A tyrosine stands on a loop at this site on the PpiC domain of the foldase PrsA from Caldanaerobacter subterraneus subsp. tengcongensis. It shares the surface with a second loop rich in valine and methionine and a third that carries an aspartate. The binder is an antibody Fv. All the structures and binding effects here come from computation, with nothing measured at the bench.

The target sequence is: FEVMRARHILVADEKTAEDIYQRLMKGEDFAALAKEYSIDTATKDNGGDLGEFPHGVMVPEFEEAAFSLKLGEISKPVKTQYGYHIIKSEG

The starting Fv is: VH: QVELVQSGAEVKKPGESLKISCKGSGYTFTNYSIGWVRQAPGKGLEWMGIIFPGPGITRYSPSFQGQVTISADKSISTAYLQWSSLKASDTAMYYCARAARERRPYSFAYWGQGTLVTVSS VL: DIALTQPASVSGSPGQSITISCTGTSSDVRGEDYVSWYQQHPGKAPKLMIYEVSKRPSGVSNRFSGSKSGNTASLTISGLQAEDEADYYCSSYIFLRFKHVFGGGTKLTVL

Co-folded model of the target and the binder:
Amino acid sequence: FEVMRARHILVADEKTAEDIYQRLMKGEDFAALAKEYSIDTATKDNGGDLGEFPHGVMVPEFEEAAFSLKLGEISKPVKTQYGYHIIKSEG
Amino acid sequence: QVELVQSGAEVKKPGESLKISCKGSGYTFTNYSIGWVRQAPGKGLEWMGIIFPGPGITRYSPSFQGQVTISADKSISTAYLQWSSLKASDTAMYYCARAARERRPYSFAYWGQGTLVTVSS
Amino acid sequence: DIALTQPASVSGSPGQSITISCTGTSSDVRGEDYVSWYQQHPGKAPKLMIYEVSKRPSGVSNRFSGSKSGNTASLTISGLQAEDEADYYCSSYIFLRFKHVFGGGTKLTVL
Repeated sequence: FEVMRARHILVADEKTAEDIYQRLMKGEDFAALAKEYSIDTATKDNGGDLGEFPHGVMVPEFEEAAFSLKLGEISKPVKTQYGYHIIKSEG
Repeated sequence: QVELVQSGAEVKKPGESLKISCKGSGYTFTNYSIGWVRQAPGKGLEWMGIIFPGPGITRYSPSFQGQVTISADKSISTAYLQWSSLKASDTAMYYCARAARERRPYSFAYWGQGTLVTVSS
Repeated sequence: DIALTQPASVSGSPGQSITISCTGTSSDVRGEDYVSWYQQHPGKAPKLMIYEVSKRPSGVSNRFSGSKSGNTASLTISGLQAEDEADYYCSSYIFLRFKHVFGGGTKLTVL
């Protein structure tokens, strides 16, 4: 049973997601950017933390990207019905 | 055939602990999630939380986080709902329900018969 | 947080079609969130009638159909029969939060 922990930043448009991705690659703090820009109100004030989750519970596009990440790796923008996600693997 | 059999009705006093059970049969217990649903007398259905027995992961409704514990014993294909200190407002029917699809927690296709919990002085 | 609103009651005569609505109070019901419908007769456990918006489980009559438009899901029952008299609950699975929410329920009376 494959399980992972992840955090994310969710934004409405691709340009904003790409900008955030580039800022993260330059070393800006993920939690700070989540608090400032994420539209996911359930997680934005807790570093974007989604907790642990198994395969099967997420939207397919998010799940595919998340489970392909190595520990600590940050995804390029991922499109779902909710907008664009930047995902970081925590384990 | 898939079956969920719940433990019998309980009459308790405020402050007492309680653990009720839901035994699954006719399917591979670790491949499906189990949800717990409350229905207070004359009221609607309320989702309390869910357990994925295979990976050992639980999720709670915000209304029930810290109020109950959801757990499972894979060796006997049984899920549990537990209170450390019951309140009169915990009086309700409690259902367990299995997800329709393997791993996918989207909907509840199989339901236990319910366990009536009455908490009164 | 997320809430689903249903009418408290609906009624119809045998042979008619009726529709029960389920409206989200936030955008989280919109788009591709999955909606299920449950039938509950008095004293009995709920029964899954519709899942993933519009799919019927094996053994559920094709008189029951589900649809969704915007943030409103609908259950339609055609050819009403006396045994359709029950409480009906919608529920939504919220993908981003791994949780469910139930509507308040609708009492269907067949006159």

Numbering runs sequentially along each chain and follows no antibody scheme. Binder residues are marked VH or VL, and unmarked residues belong to the target. At the start, CDR-H2 lies across F53, P54 and V57, and CDR-H3 meets G56 and V57. CDR-L3 spans the V57 to V59 stretch, the tyrosine Y82 and the aspartate D40. Each variant is made from the best design so far, the baseline, and compared with it.

The first variant, VH P105->V / VL G31->Y, comes out ahead in the prediction and becomes the baseline. In CDR-H3, the proline rests against V57, whereas the valine lies against G56 and forms a backbone-to-backbone hydrogen bond with it. Neighbouring VH R104 gives up its own hold on G56. Replacing proline frees a backbone NH, which may help the loops pair. VL position 31 has no lasting target contact before or after, but the changes arrive together, so neither can claim the gain.

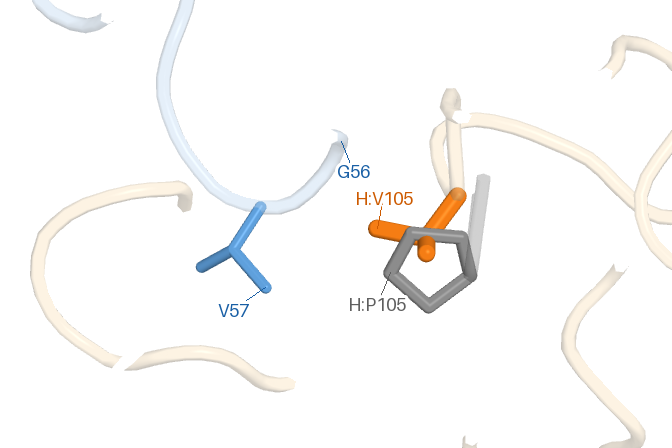
VH P105->V beside G56 and V57, with the old side chain gray, the new one orange and target residues blue. Dashes in these pictures mark polar contacts in a single prediction; only those that persist from model to model count as bonds in the text.

VH P55->A leaves predicted binding about where it was, and the baseline stays. This CDR-H2 proline touches both F1 and P54, while the smaller alanine reaches only P54. Its contact with the target's N-terminal phenylalanine therefore seems to be worth little.

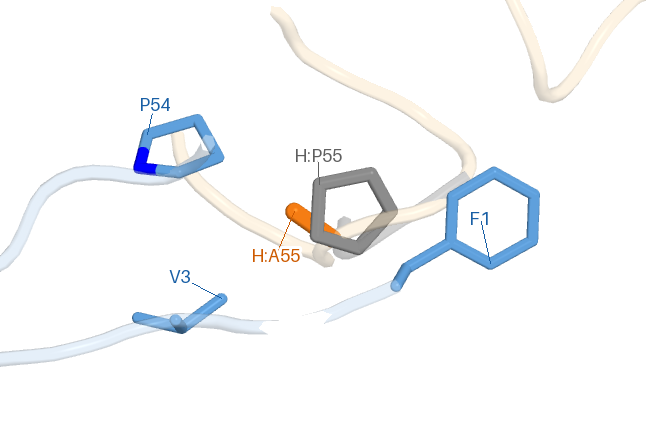
VH P55->A with F1, V3 and P54.

With VH P55->A / VH I57->V / VL K99->A, the modelled interaction gets weaker, and the set is dropped. The alanine at VH 55 again loses F1, the valine keeps the isoleucine's contacts with V3 and P54, and VL 99 has no stable partner either way. Farther off, CDR-H3 loses hydrogen bonds to the backbone of G56 and M58. Since VH P55->A is harmless alone, the cost probably lies in the other changes or in the combination.

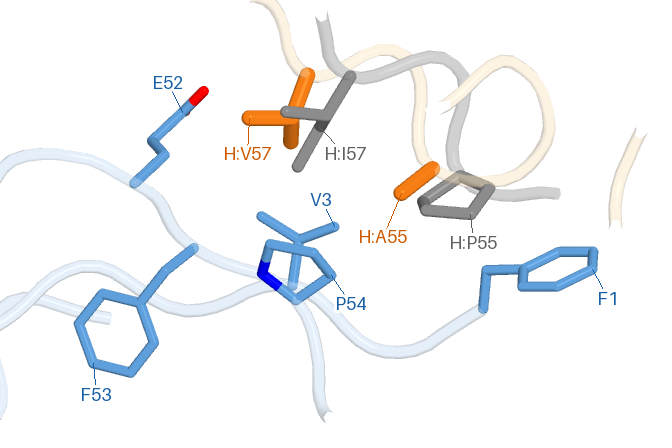
VH I57->V and VH P55->A with F1, V3, E52, F53 and P54.

VL D33->G / VL L96->I comes out level in the prediction and is not kept. In CDR-L1, the aspartate's contact with Q81 gives way to a hydrogen bond from the glycine backbone, and its neighbours also engage Q81. In CDR-L3, leucine touches H8, Y82 and H85, but isoleucine, which branches closer to the backbone, keeps only Y82. Gains in one loop may offset losses in the other.

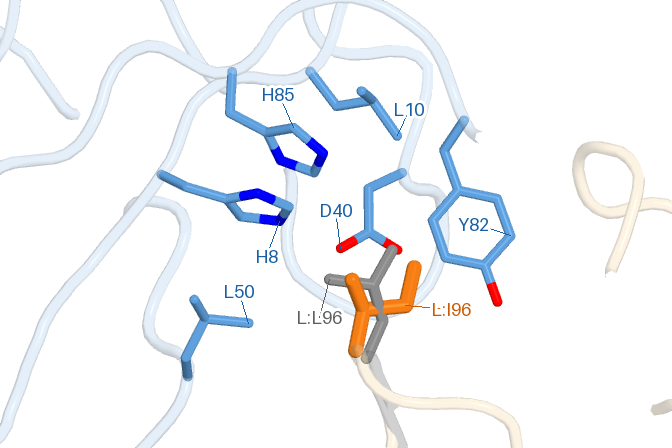
VL L96->I among H8, L10, L50, Y82 and H85.

The variant VL F95->W is predicted to bind better and takes over as the baseline. Both rings sit in CDR-L3 against the same largely hydrophobic patch, made of M58, V59, F62, T80 and Y82. The tryptophan finds no new partner, and VL L96 even loses touch with H85. A reasonable reading is that the larger indole covers the same patch more fully, burying more nonpolar surface.

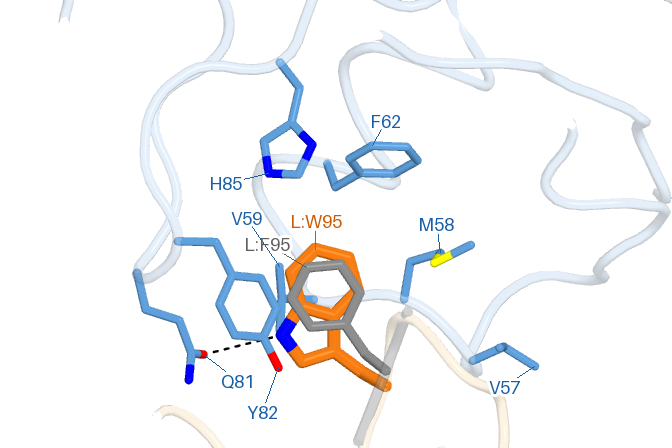
VL F95->W with M58, V59, F62 and Y82.

VH P55->A / VL E32->F / VL W95->F falls far behind in the prediction and is discarded. Back at VL 95, phenylalanine holds M58, V59 and Y82 but misses F62 and T80. The VH alanine loses F1 as before, and VL 32 makes no persistent contact as either residue. The smaller ring at VL 95 is the natural suspect, since it undoes the previous gain, though this variant alone cannot separate the changes.

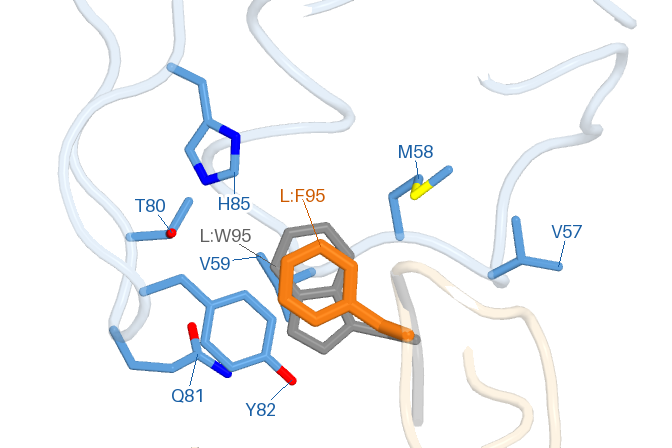
VL W95->F with M58, V59, T80 and Y82.

On its own, VL E32->F makes no real difference to predicted binding, so the glutamate stays. Neither side chain settles against the target from this CDR-L1 position, and the only new contact is far away, between VH R103 and F1. An added aromatic ring has little to offer without a surface to cover.

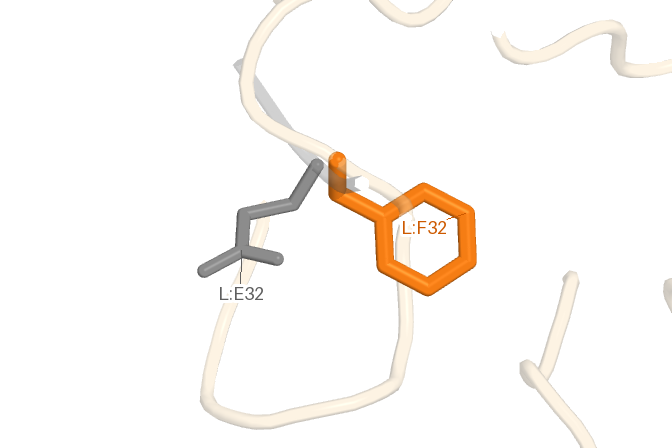
VL E32->F, with no target residue near enough to be drawn.

After VL R97->S, the modelled interaction gets much weaker, and the arginine is retained. From CDR-L3 it forms a salt bridge with D40 and leans against A42. Serine, short and uncharged, does neither, and the adjacent VL L96 also slips off Y82. A new hydrogen bond from VL Y31 to D40 does not make up the difference, which suggests that this loop of the target favors a long, positively charged partner.

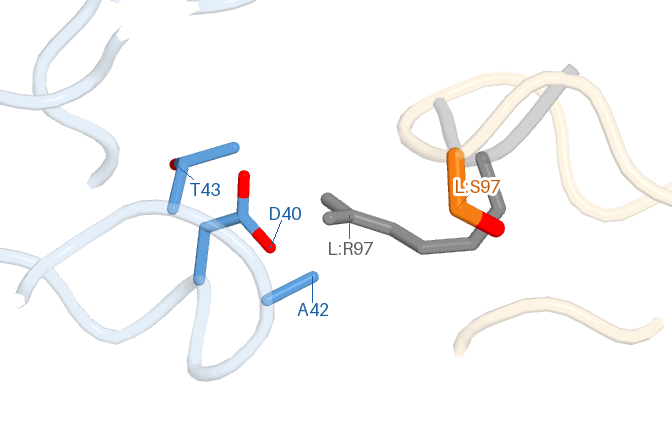
VL R97->S beside D40, A42 and T43.

VL E32->F / VL W95->F is predicted to bind far worse, leaving the baseline in place. The phenylalanine at VL 95 keeps most of the patch but loses T80, and VL R97 comes away from D40 and A42. VL 32 still has no regular partner. Because VL E32->F is neutral alone, the result points to the loss of tryptophan, which may also help hold the rest of CDR-L3 in position.

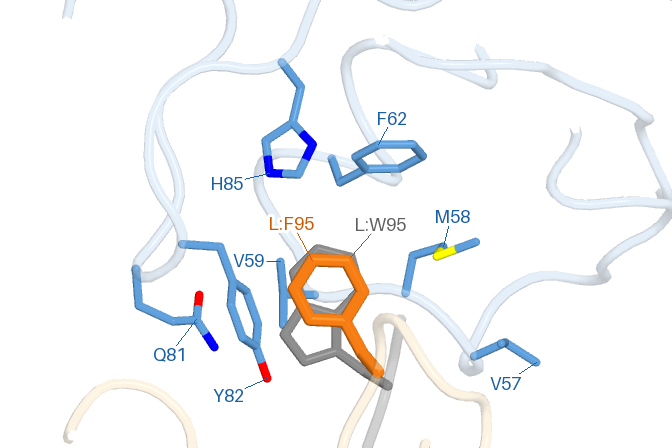
VL W95->F against M58, V59, F62 and Y82.

The prediction for VL D33->N is essentially a tie, and the change is not carried forward. Aspartate and asparagine both merely graze Q81. Nearby, VL Y31 picks up Q81 while VL R30 lets go of Y82, so the negative charge at this edge of the interface appears unimportant.

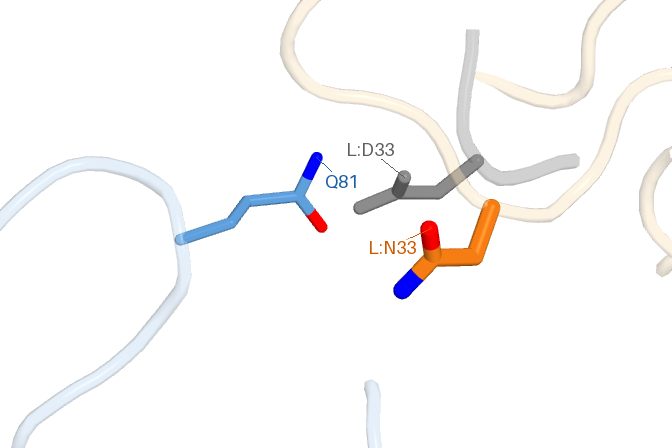
VL D33->N next to Q81.

VH I57->W / VH R104->N / VH Y106->L comes out slightly ahead in the prediction, and all three changes enter the baseline. In CDR-H2, isoleucine contacts V3, E52 and P54. Tryptophan gives up V3, lies against P54 and V57, and hydrogen bonds to the E52 backbone, as an indole NH is suited to do. In CDR-H3, the arginine and tyrosine only skim the G56 to P60 stretch; the asparagine still brushes G56, and the leucine has no lasting contact. The tryptophan offers the most visible explanation, but the small gain belongs to the set.

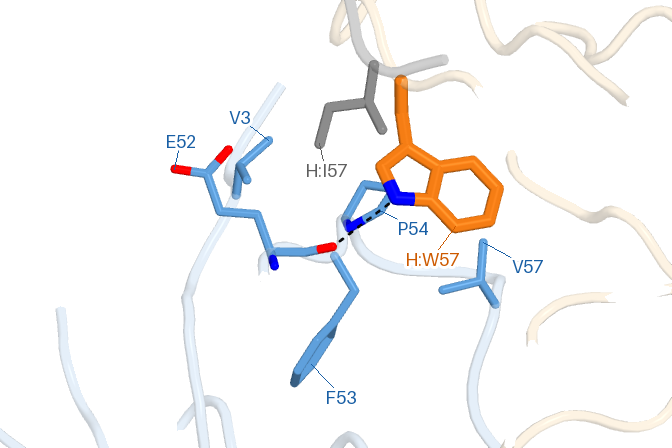
VH I57->W with V3, E52, F53, P54 and V57.

VL W95->Y is predicted to bind about as well as the baseline, which keeps its tryptophan. Tyrosine holds M58 and V59 and adds V57, but loses F62, T80 and Y82. Meanwhile VL R30 and VL E32 form hydrogen bonds with Q81, which may compensate. Full coverage of the patch is apparently not the only workable arrangement, although the contacts do not clearly explain why tyrosine fares better than phenylalanine.

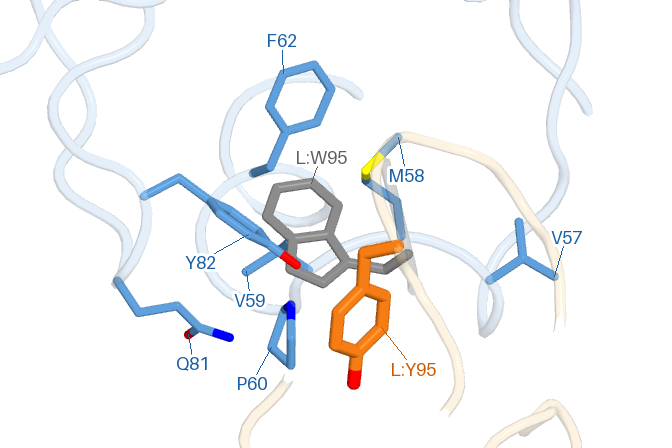
VL W95->Y with V57, M58, V59, F62 and Y82.

With VH T30->L, the modelled interaction holds steady, and the threonine remains. Either side chain reaches from CDR-H1 to F1. A larger hydrophobic group finds no further partner there, in keeping with the earlier sign that contact with F1 contributes little.

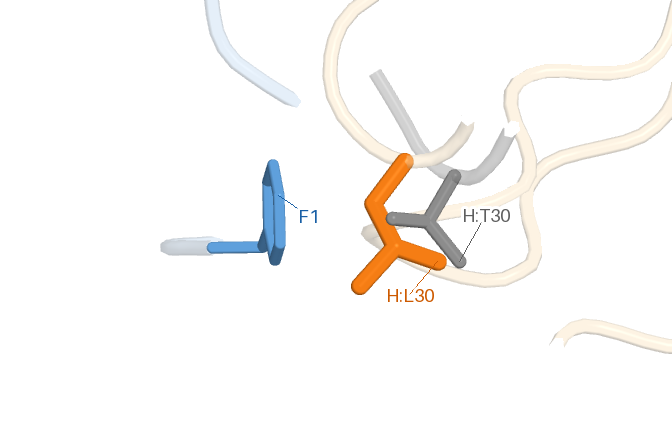
VH T30->L beside F1.

VH W57->I / VL W95->N ends up far behind in the prediction and is set aside. The restored isoleucine touches V3, F53 and P54, with no hydrogen bond to E52. The asparagine hydrogen bonds to the backbone of V57 and V59 and still meets M58, V59 and Y82, but it loses F62 and T80, and VL F98 leaves M58. Since VH W57 arrived with only a slight gain, the missing ring at VL 95 is the likelier cause, though it is not isolated here.

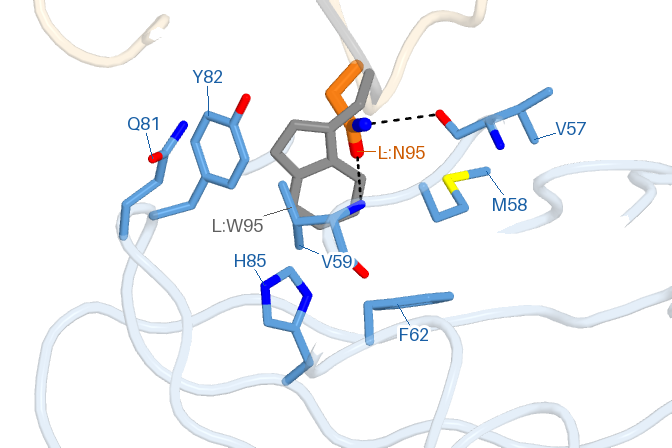
VL W95->N with V57, M58, V59, F62 and Y82.

For VL Y93->F / VL W95->Y / VL R97->S, predicted binding is far worse, and none of these CDR-L3 changes is kept. Without its hydroxyl, VL 93 loses the hydrogen bond to the V57 backbone and scarcely reaches that residue. The tyrosine at VL 95 trades F62 and T80 for V57, and the serine loses the D40 salt bridge. VL R97->S is very costly alone and could account for the result, so the value of the VL Y93 hydroxyl remains open.

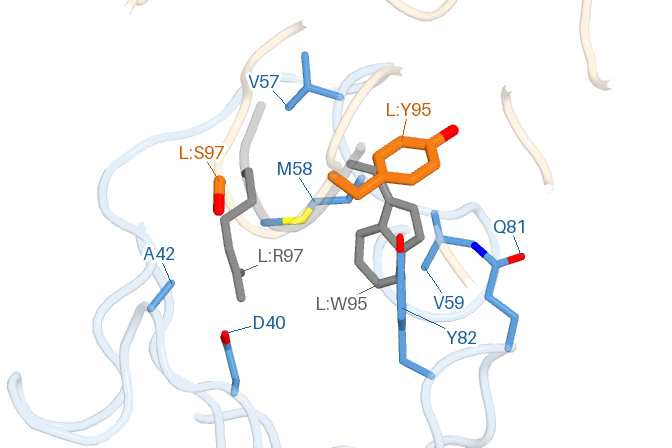
VL W95->Y and VL R97->S with D40, A42, V57, M58, V59 and Y82.

VL E32->Y makes the modelled interaction much weaker and is rejected. Neither glutamate nor tyrosine has a stable target contact, so direct contacts do not explain this, and phenylalanine here was neutral on an earlier baseline. The effect may be indirect: other CDR-L1 residues gain contacts with Q81 and Y82, while VL W95 loses T80 and VL L96 loses H8.

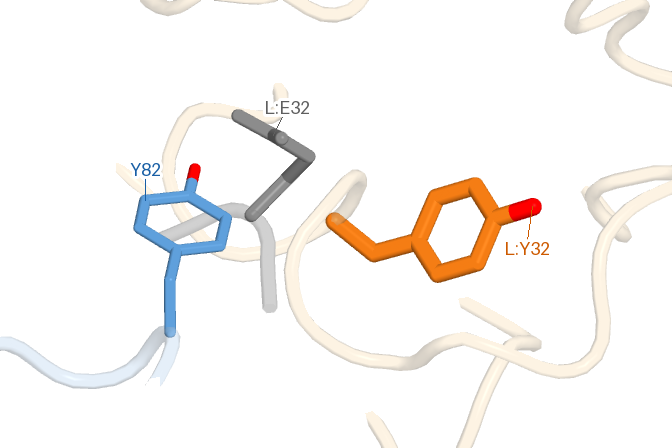
VL E32->Y near Y82.

VL L96->S comes out far behind in the prediction, so the leucine stays. It sits against the rings of H8 and Y82, whereas serine makes only glancing contact with D40, A42 and L50. Its neighbours suffer too, as VL W95 loses V59 and T80 and VL R97 loses its salt bridge. Given that isoleucine was tolerated in an earlier pair of changes, hydrophobic bulk here probably helps seat the whole loop.

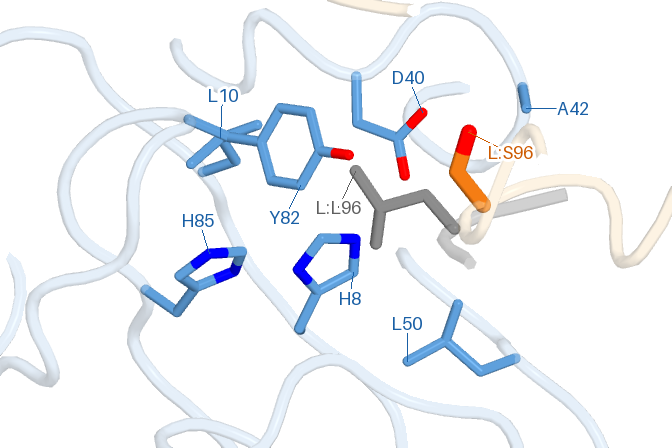
VL L96->S among H8, D40, A42, L50 and Y82.

VH T28->S / VH G54->Y / VL W95->Y is predicted to bind worse, and the baseline stands. VH 28 has no consistent contact in either form. At VH 54, tyrosine lies against F1, which the glycine hardly reaches, but VH T30 and VH R103 lose that same residue. The tyrosine at VL 95 again gains V57 and gives up F62 and T80. As that change is neutral alone, the VH changes or the combination are probably responsible, perhaps because CDR-H2 benefits from glycine's backbone freedom.

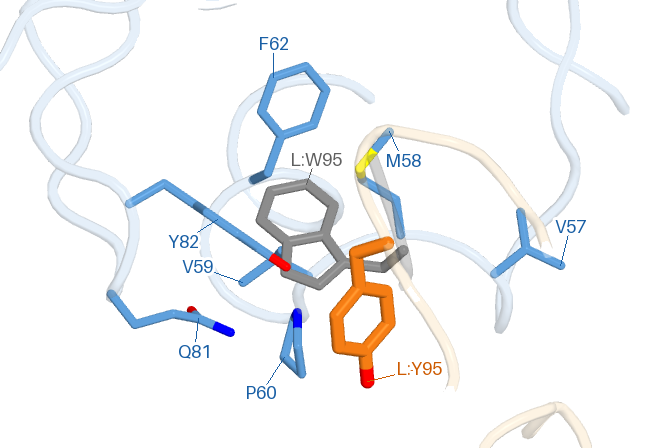
VL W95->Y against V57, M58, V59, F62 and Y82.

The best design overall carries VH I57->W / VH R104->N / VH P105->V / VH Y106->L / VL G31->Y / VL F95->W. It is predicted to bind far better than the starting Fv, and its interface is modelled with confidence.

Its sequence is: VH: QVELVQSGAEVKKPGESLKISCKGSGYTFTNYSIGWVRQAPGKGLEWMGIIFPGPGWTRYSPSFQGQVTISADKSISTAYLQWSSLKASDTAMYYCARAARERNVLSFAYWGQGTLVTVSS VL: DIALTQPASVSGSPGQSITISCTGTSSDVRYEDYVSWYQQHPGKAPKLMIYEVSKRPSGVSNRFSGSKSGNTASLTISGLQAEDEADYYCSSYIWLRFKHVFGGGTKLTVL

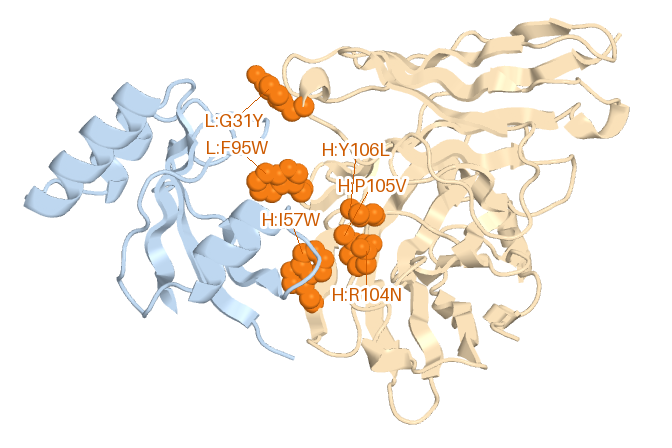
The whole final complex, with the target pale blue, the binder pale orange and side chains that differ from the start as orange spheres.

The predictions favor a binder anchored by consecutive CDR-L3 residues. VL 95 does best with tryptophan on the patch around M58 and V59, with tyrosine about equal as a single change. VL 96 suits a bulky aliphatic side chain against Y82, and VL 97 an arginine that reaches D40. Around this core, VL Y93 and VL F98 hold V57 and its surroundings. VH W57 by the E52 backbone, VH V105 by G56 and V57, and VL Y31 by Q81 and Y82 also belong to the favored design, though each was gained only alongside other changes.

The predictions argue against serine at VL 96 or VL 97, phenylalanine and probably asparagine at VL 95, and tyrosine at VL 32. Extra bulk near F1 and extra hydrogen bonds around Q81 bring no computed gain in these variants, so the priority is to keep CDR-L3's hydrophobic contacts and salt bridge in place together.